# Side-chain replacements in a minibinder against a bacterial peroxiredoxin

The target is a bacterial thioredoxin-dependent peroxiredoxin.

Target sequence: MIKEGERAPNFALKDASGKTWTLADFRGKPFVLYFYPKDNTPGCTTEACNFRDRYDEFKKRGIEVVGVSADSEKSHQSFAAKKNLPFILLSDPGKTTINAYGAAGEKKLYGRVFFGTIRCTFVIDGEGVVRKVFPKVTPAGHADEVLEWLSSVLNLG

Starting binder sequence: QKYDPEYDSSAADVLEDAIMLVRLLLKVPGSEEEAIKVLREFFSDFPLSIVEALIDEMEDFGEDEDKAVLAFIRNAFEEYKAQ

Predicted structure:
């Protein structure tokens, strides 16, 4: 997983509408980049809805919230519509961005090993430098956790 | 509303991992029995009312690409309850 103080890896990913977003599109303002396993699963829904419910607090700070998963653009469109998600969801079906951030790893369930997306969050400043890493996220209350950290930082860009 | 107190966050986290594992297994011919074993371990770990609420929530929002996995999970759950 990439570390605090490192440059955020570049990306070129489509949102639910088919628009391509790059790291450069966020230059000049900090943003939250969070990785999640799968649209419409209970944990991902809880996390996304927590960001939605706090989105006005992010907007007041000029901070975009951006979610990334390997789901299709169509899946993201439906997920955002059904849950009234006001923020950007980026489709990474090839897992190139997920892997570049180190947001994938070995998982274990009931004695079985598999490889999958790790729920994690990065706060990236206006110069493209990672300022905070949340390397293993519990969905409930995570947007509040991010906002609490943002409130403790005086000079984020 | 931030958090639905009817959902157990532990059950939600485990189900999410179970779904991802089941999706991988269902891509491998002949692995359906292993996928059922994974799901039955999940069903046995948590109150059935919590499990059912989580499955209901997911079915309300699934896309066509997820329908087969969700139907598999629903069938396994209904069979588990019937025992």
């Amino acid at each position: 997983m990439i570390k605090e103080g490192e440059r955020a890896p570049n990306f070129a990913l489509k949102d639910a509408s088919g628009k391509t977003w790059t790291l450069a599109d966020f230059r000049g303002k900090p943003f939250v980049l969070y990785f999640y396993p799968k649209d419409n699963t209970p944990g991902c829904t809880t996390e996304a809805c927590n960001f939605r419910d706090r989105y006005d607090e992010f907007k007041k700070r000029g901070i975009e919230v951006v979610g990334v998963s390997a789901d299709s653009e169509k899946s993201h469109q439906s997920f955002a519509a059904k849950k009234n998600l006001p923020f950007i969801l980026l489709s990474d079906p090839g897992k190139t961005t997920i892997n570049a951030y180190g947001a994938a790893g070995e998982k274990k369930l009931y004695g079985r090993v598999f490889f999958g997306t790790i729920r994690c969050t990065f706060v990236i400043d206006g110069e493209g430098v990672v300022r905070k890493v949340f390397p293993k996220v519990t969905p409930a209350g995570h947007a509040d956790e991010v906002l609490e950290w943002l409130s403790s930082v005086l000079n984020l860009g | 509303q931030k958090y639905d107190p009817e959902y157990d966050s532990s059950a939600a986290d485990v189900l999410e991992d179970a779904i991802m594992l089941v999706r991988l297994l269902l891509k491998v011919p002949g692995s359906e029995e292993e996928a059922i074993k994974v799901l039955r371990e999940f069903f046995s770990d948590f109150p059935l009312s919590i499990v059912e609420a989580l499955i209901d929530e997911m079915e309300d929002f699934g896309e066509d690409e997820d329908k087969a996995v969700l139907a598999f999970i629903r069938n396994a759950f209904e069979e588990y309850k019937a025992q």

All structures and binding changes here come from computation, and none has been checked by experiment.

1. What does E16D do in the binder's first helix? It is predicted to boost binding, and this mutant becomes the best design so far. Like glutamate, aspartate forms a salt bridge with target R119 and hydrogen bonds to target T41 and the C44 backbone, but it also bonds to the G43 backbone. The shorter side chain probably seats its carboxylate better among these groups. Nearby, binder D13 gains contacts with target R119 and P139.

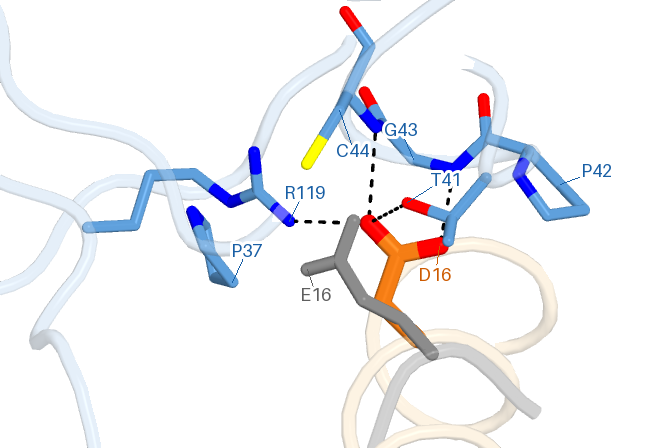
E16D beside target T41, G43, C44 and R119, with the old side chain gray, the new one orange and target residues blue. Dashes in these pictures mark polar contacts in a single prediction; only those that persist from model to model count as bonds in the text.

2. How does A12I, one helical turn away, compare? Affinity is expected to stay about the same, so alanine remains. Alanine rests against target P42, and isoleucine reaches G43 as well, while binder D13 loses its salt bridge to target R119. The extra bulk seems to bring no net benefit.

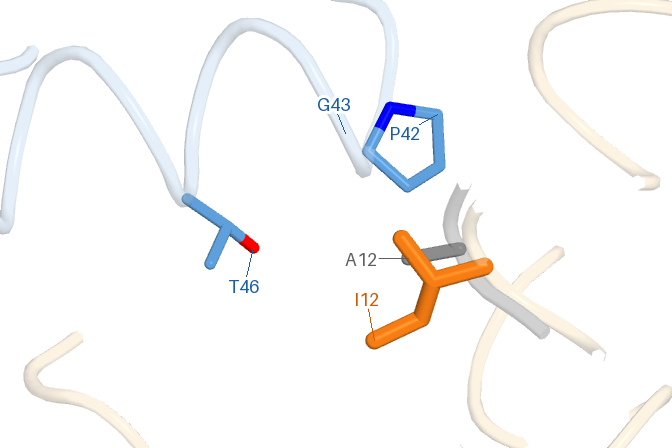
A12I with target P42, G43 and T46.

3. What happens with D16K/L21F, both in helix 1? The pair is predicted to diminish binding sharply and is dropped. Binder D16 pairs with target R119, and binder L21 lies against target L109, R112 and F114, but the mutant cannot be placed reliably on the target. A positive lysine facing arginine is a plausible cause, although the phenylalanine may contribute.

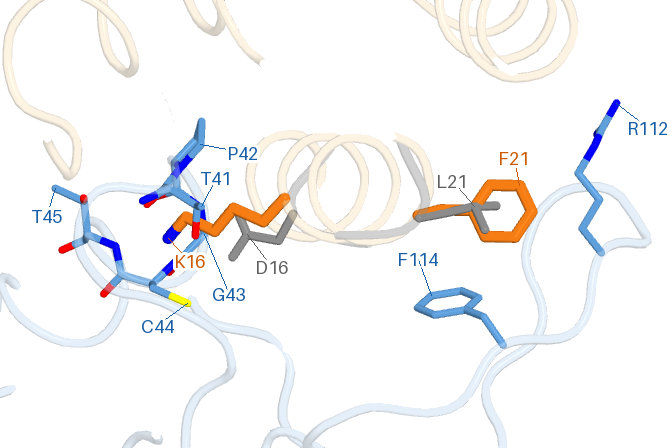
D16K/L21F laid onto the earlier design's pose, near target T41, C44, R112 and F114.

4. Does M58V in helix 3 make a difference? Little change in binding is predicted, and methionine stays. Both side chains touch target P42, which suggests that a smaller nonpolar group can do the job. A salt bridge also appears between binder E59 and target K83, without an overall gain.

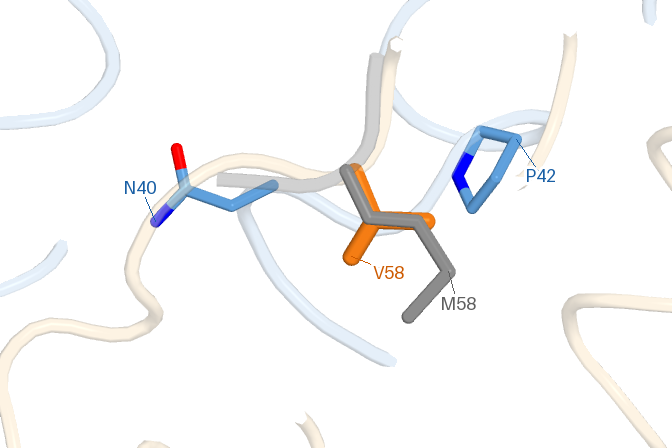
M58V next to target N40 and P42.

5. What about D16L/E34D/D66W, spread over helices 1, 2 and 4? This mutant is expected to reduce affinity greatly and is set aside. The original acids form salt bridges with target R119, R112 and K38, respectively, whereas the mutant has no dependable bound arrangement. Removing the charges at binder positions 16 and 66 may be responsible, but the three effects cannot be separated.

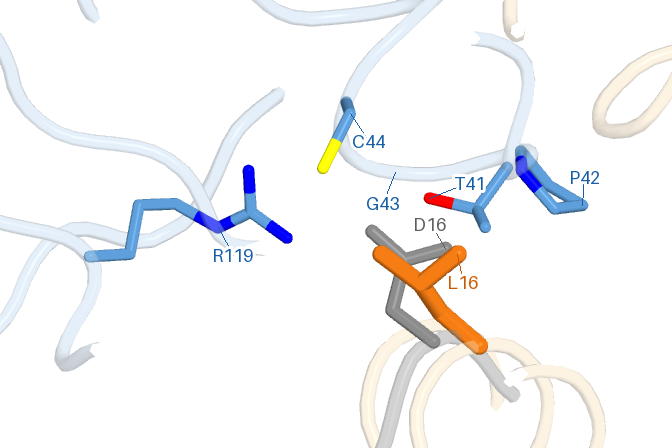
D16L overlaid on the earlier design's pose, with target T41, G43, C44 and R119.

6. How does A12D/R23K in helix 1 fare? Predicted binding is essentially unchanged, and neither replacement is kept. The aspartate retains alanine's contact with target P42 and adds hydrogen bonds to target T46 and, backbone to backbone, G43. The lysine loses arginine's packing against target K38 but still puts a positive charge near it. Added hydrogen bonds need not improve a design.

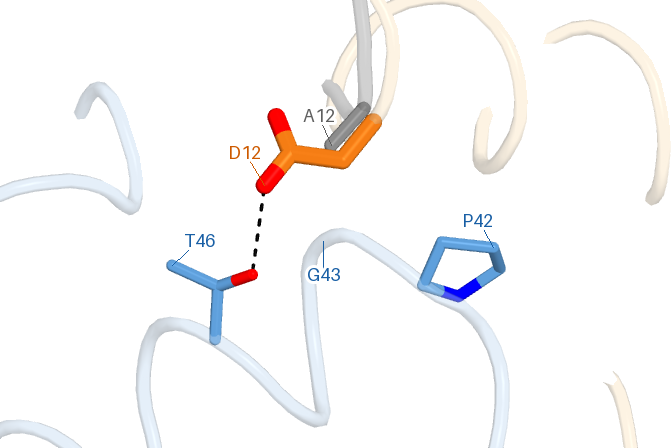
A12D alongside target P42, G43 and T46.

7. What comes of L15M/I19F, also in helix 1? Together they are expected to enhance affinity, and both join D16 in the best design so far. Methionine keeps leucine's contact with target P42, while phenylalanine spans target T41 and K38, where isoleucine meets only T41. Binder A12 also gains a backbone hydrogen bond with target G43. Fuller coverage of this patch may explain the gain, though neither replacement can be credited alone.

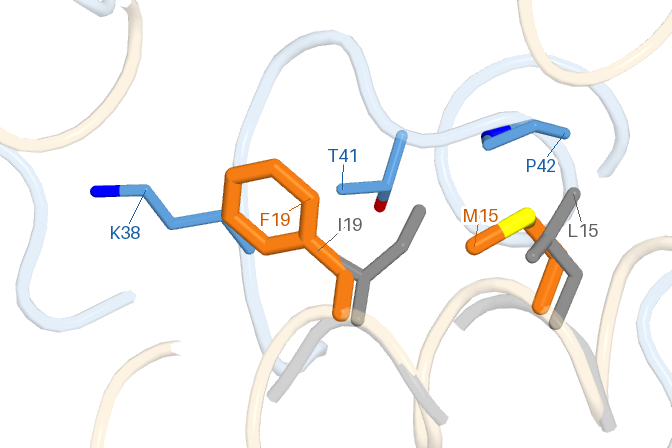
L15M/I19F with target K38, T41 and P42.

8. What is the effect of D16R/F61V, in helix 1 and a loop? It is predicted to diminish binding severely, so both are discarded. Arginine still touches target T41 but loses aspartate's hydrogen bonds and salt bridge, bringing positive charge close to target K107 and R119, and the binder shifts. Valine preserves phenylalanine's contact with target N40 and adds a backbone hydrogen bond to K82. The charge reversal looks like the likelier cause.

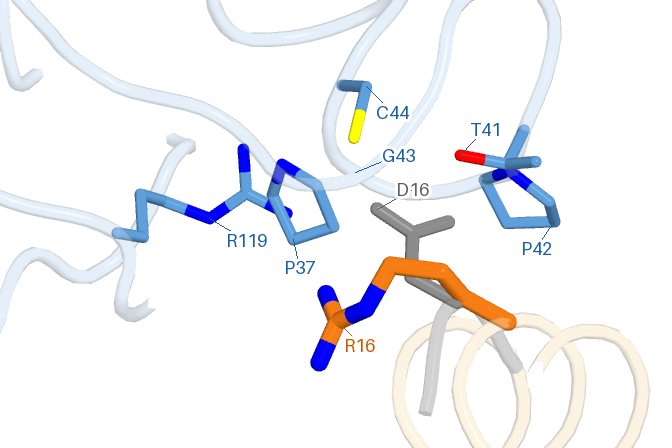
D16R among target P37, T41, G43 and R119.

9. Where does D16E/D45A/F46I rank? It is expected to reduce affinity and is not carried forward. Glutamate keeps aspartate's polar contacts, but binder A12 and D13 lose their bonds to target G43 and R119, respectively. In helix 2, D45A gives up a hydrogen bond and most of its contact with target Y110, and in the following loop F46I removes a faint touch on that tyrosine. The result agrees with the first mutant's preference for aspartate, though the losses at Y110 may also matter.

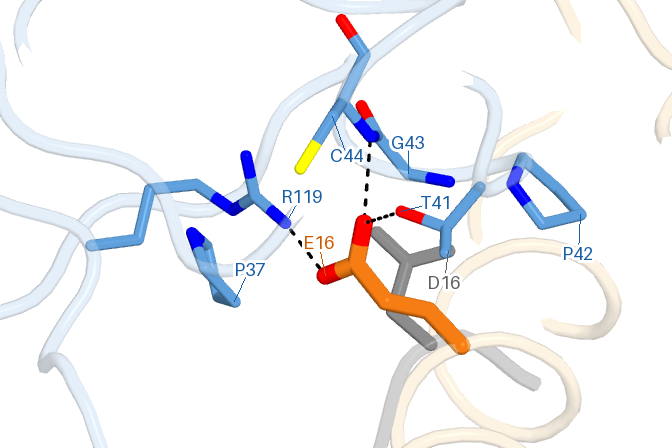
D16E facing target T41, G43, C44 and R119.

10. What does M15V/L54H do across helices 1 and 3? The combination is predicted to diminish binding, so M15 and L54 stay in the binder. Both positions contact target P42 before and after, and the contacts offer no clear explanation. Perhaps a short, branched valine or a more polar histidine fits the proline ring less well.

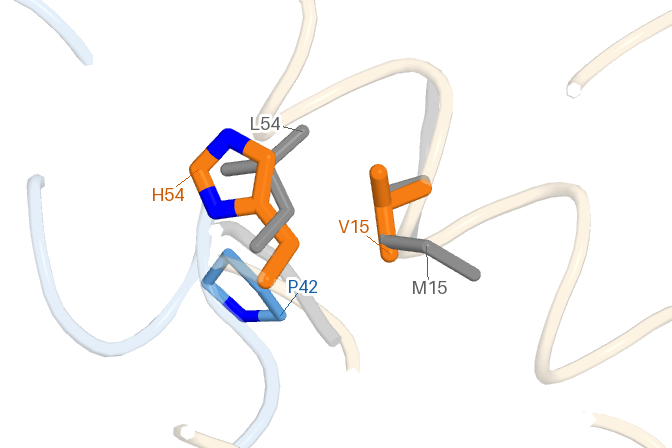
M15V/L54H around target P42.

11. Does S9G, in the loop before helix 1, alter anything? Affinity is expected to hold roughly steady, and serine is retained. Serine sits against target A140, which glycine only grazes, so that contact appears to contribute little.

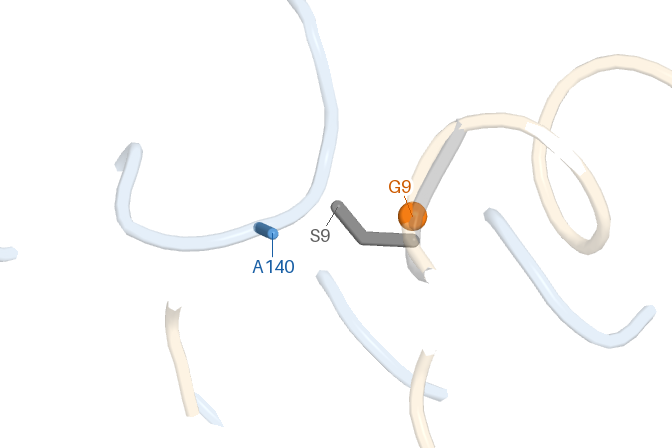
S9G near target A140.

12. How does the binder respond to L24E/F42L? These replacements are expected to reduce affinity, and neither is adopted. In helix 1, binder L24 leans on target F114, whereas glutamate finds no lasting partner. In helix 2, leucine still meets target Y110, as phenylalanine does. Losing nonpolar contact with the first aromatic ring, or covering the second less fully, could account for the decline.

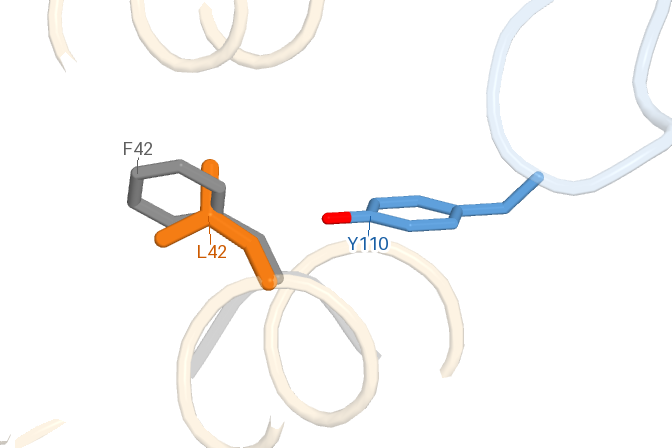
F42L beside target Y110.

13. What follows from D17L/R23Y/V38Q in the first two helices? The mutant is predicted to diminish binding and is passed over. Leucine touches target K107 and L109 but cannot reproduce aspartate's salt bridge to K107. Tyrosine removes a positive charge near target K38 yet hardly reaches it, and glutamine keeps valine's contact with target R112. The missing salt bridge is a reasonable suspect, although binder A12 and D13 lose polar contacts too.

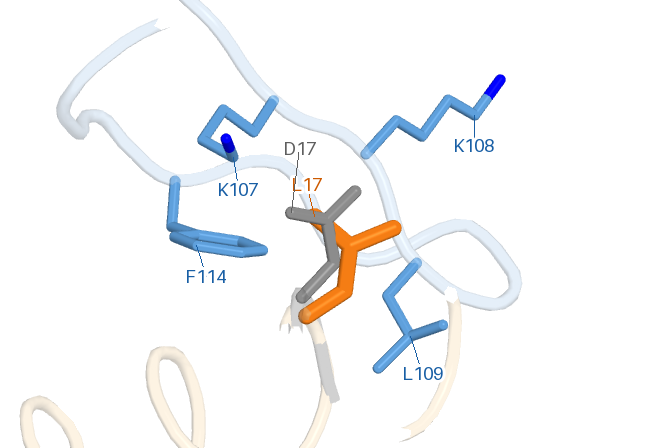
D17L with target K107, L109 and F114.

14. What does D66Y in helix 4 do by itself? It is expected to reduce affinity drastically, and aspartate stays. Binder D66 forms a salt bridge with target K38, and with tyrosine there, no convincing complex emerges. This single replacement suggests that the site needs the negative charge, cannot accommodate a large ring, or both, which also fits the earlier mutant containing D66W.

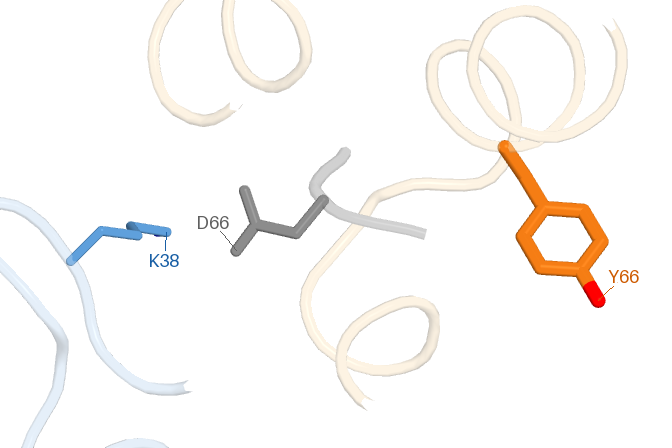
D66Y placed on the earlier design's pose, next to target K38.

15. How does R23M/K37M, in helices 1 and 2, turn out? It is predicted to diminish binding, leaving the best design so far unchanged. Binder M23 only brushes target K38, and binder position 37 remains at the fringe of target R112. Removing positive charges near positive partners might seem helpful, so these contacts do not explain the result. Losses elsewhere, including the backbone bond from binder A12 to target G43, may play a part.

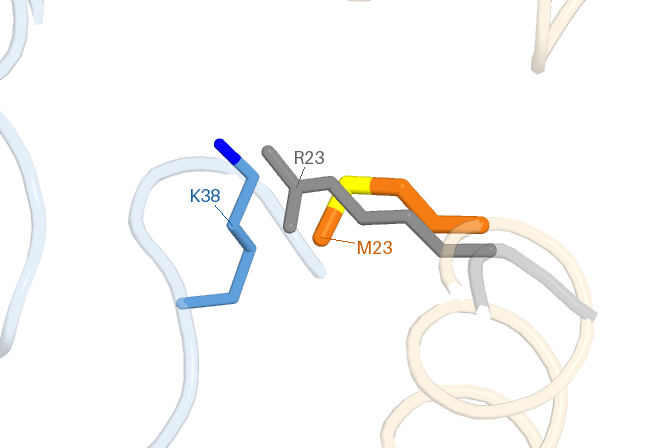
R23M near target K38.

16. What happens with E6N/D8Y/E41D, in the opening loop and helix 2? The trio is predicted to boost binding, and all three are kept. Binder E6 and D8 have no stable hold on the target. In their place, N6 makes a backbone hydrogen bond to target K136, while Y8 bonds to the backbone of target K108 and lies against L109. Binder D41 preserves glutamate's contact with target Y110 and salt bridge to R112, and binder Y3 and V14 now reach Y110 too. A better-engaged loop is a plausible explanation, though no replacement is tested alone.

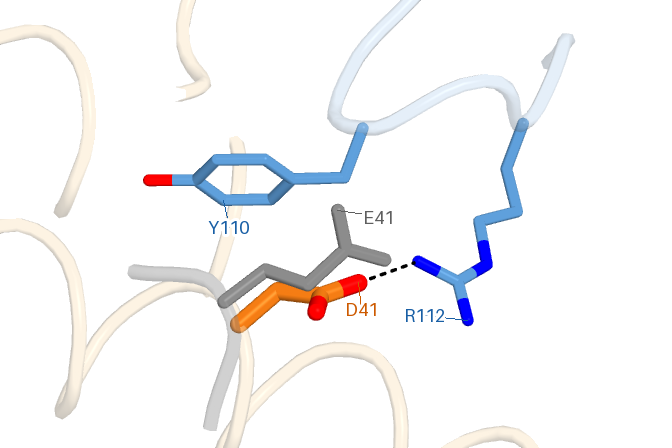
E41D with target Y110 and R112.

The best design overall carries E6N/D8Y/L15M/E16D/I19F/E41D and is predicted to bind far better than the start.

Final binder sequence: QKYDPNYYSSAADVMDDAFMLVRLLLKVPGSEEEAIKVLRDFFSDFPLSIVEALIDEMEDFGEDEDKAVLAFIRNAFEEYKAQ

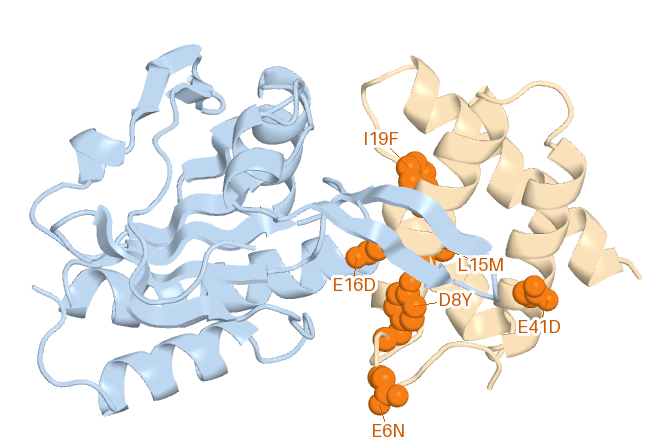
The final complex, with the target pale blue, the binder pale orange and side chains that differ from the start as orange spheres.

The predictions favor a binder that meets this target's positive residues with well-placed acids. The clearest preferences are aspartate at binder position 16, facing target R119 and the T41 to C44 stretch, and aspartate at 66, facing target K38. Acids at binder positions 17, 34 and 41 pair with target K107 and R112, although their individual value is less certain.

Around these charges, the favored binder has nonpolar side chains: M15, F19 and L54 over target T41 and P42, and L21 and L24 against target F114. Binder F42 and D45 hold target Y110, while N6 and Y8 extend the interface into the opening loop. Support for these choices comes from combined replacements. Binder positions 9, 12 and 58 tolerate the alternatives tried.

The predictions argue against a positive or nonpolar residue at binder position 16, a bulky aromatic at 66 and, more tentatively, polar residues at 24 or 54. They also give no support for removing the positive charge at binder position 23 simply because it lies near target K38.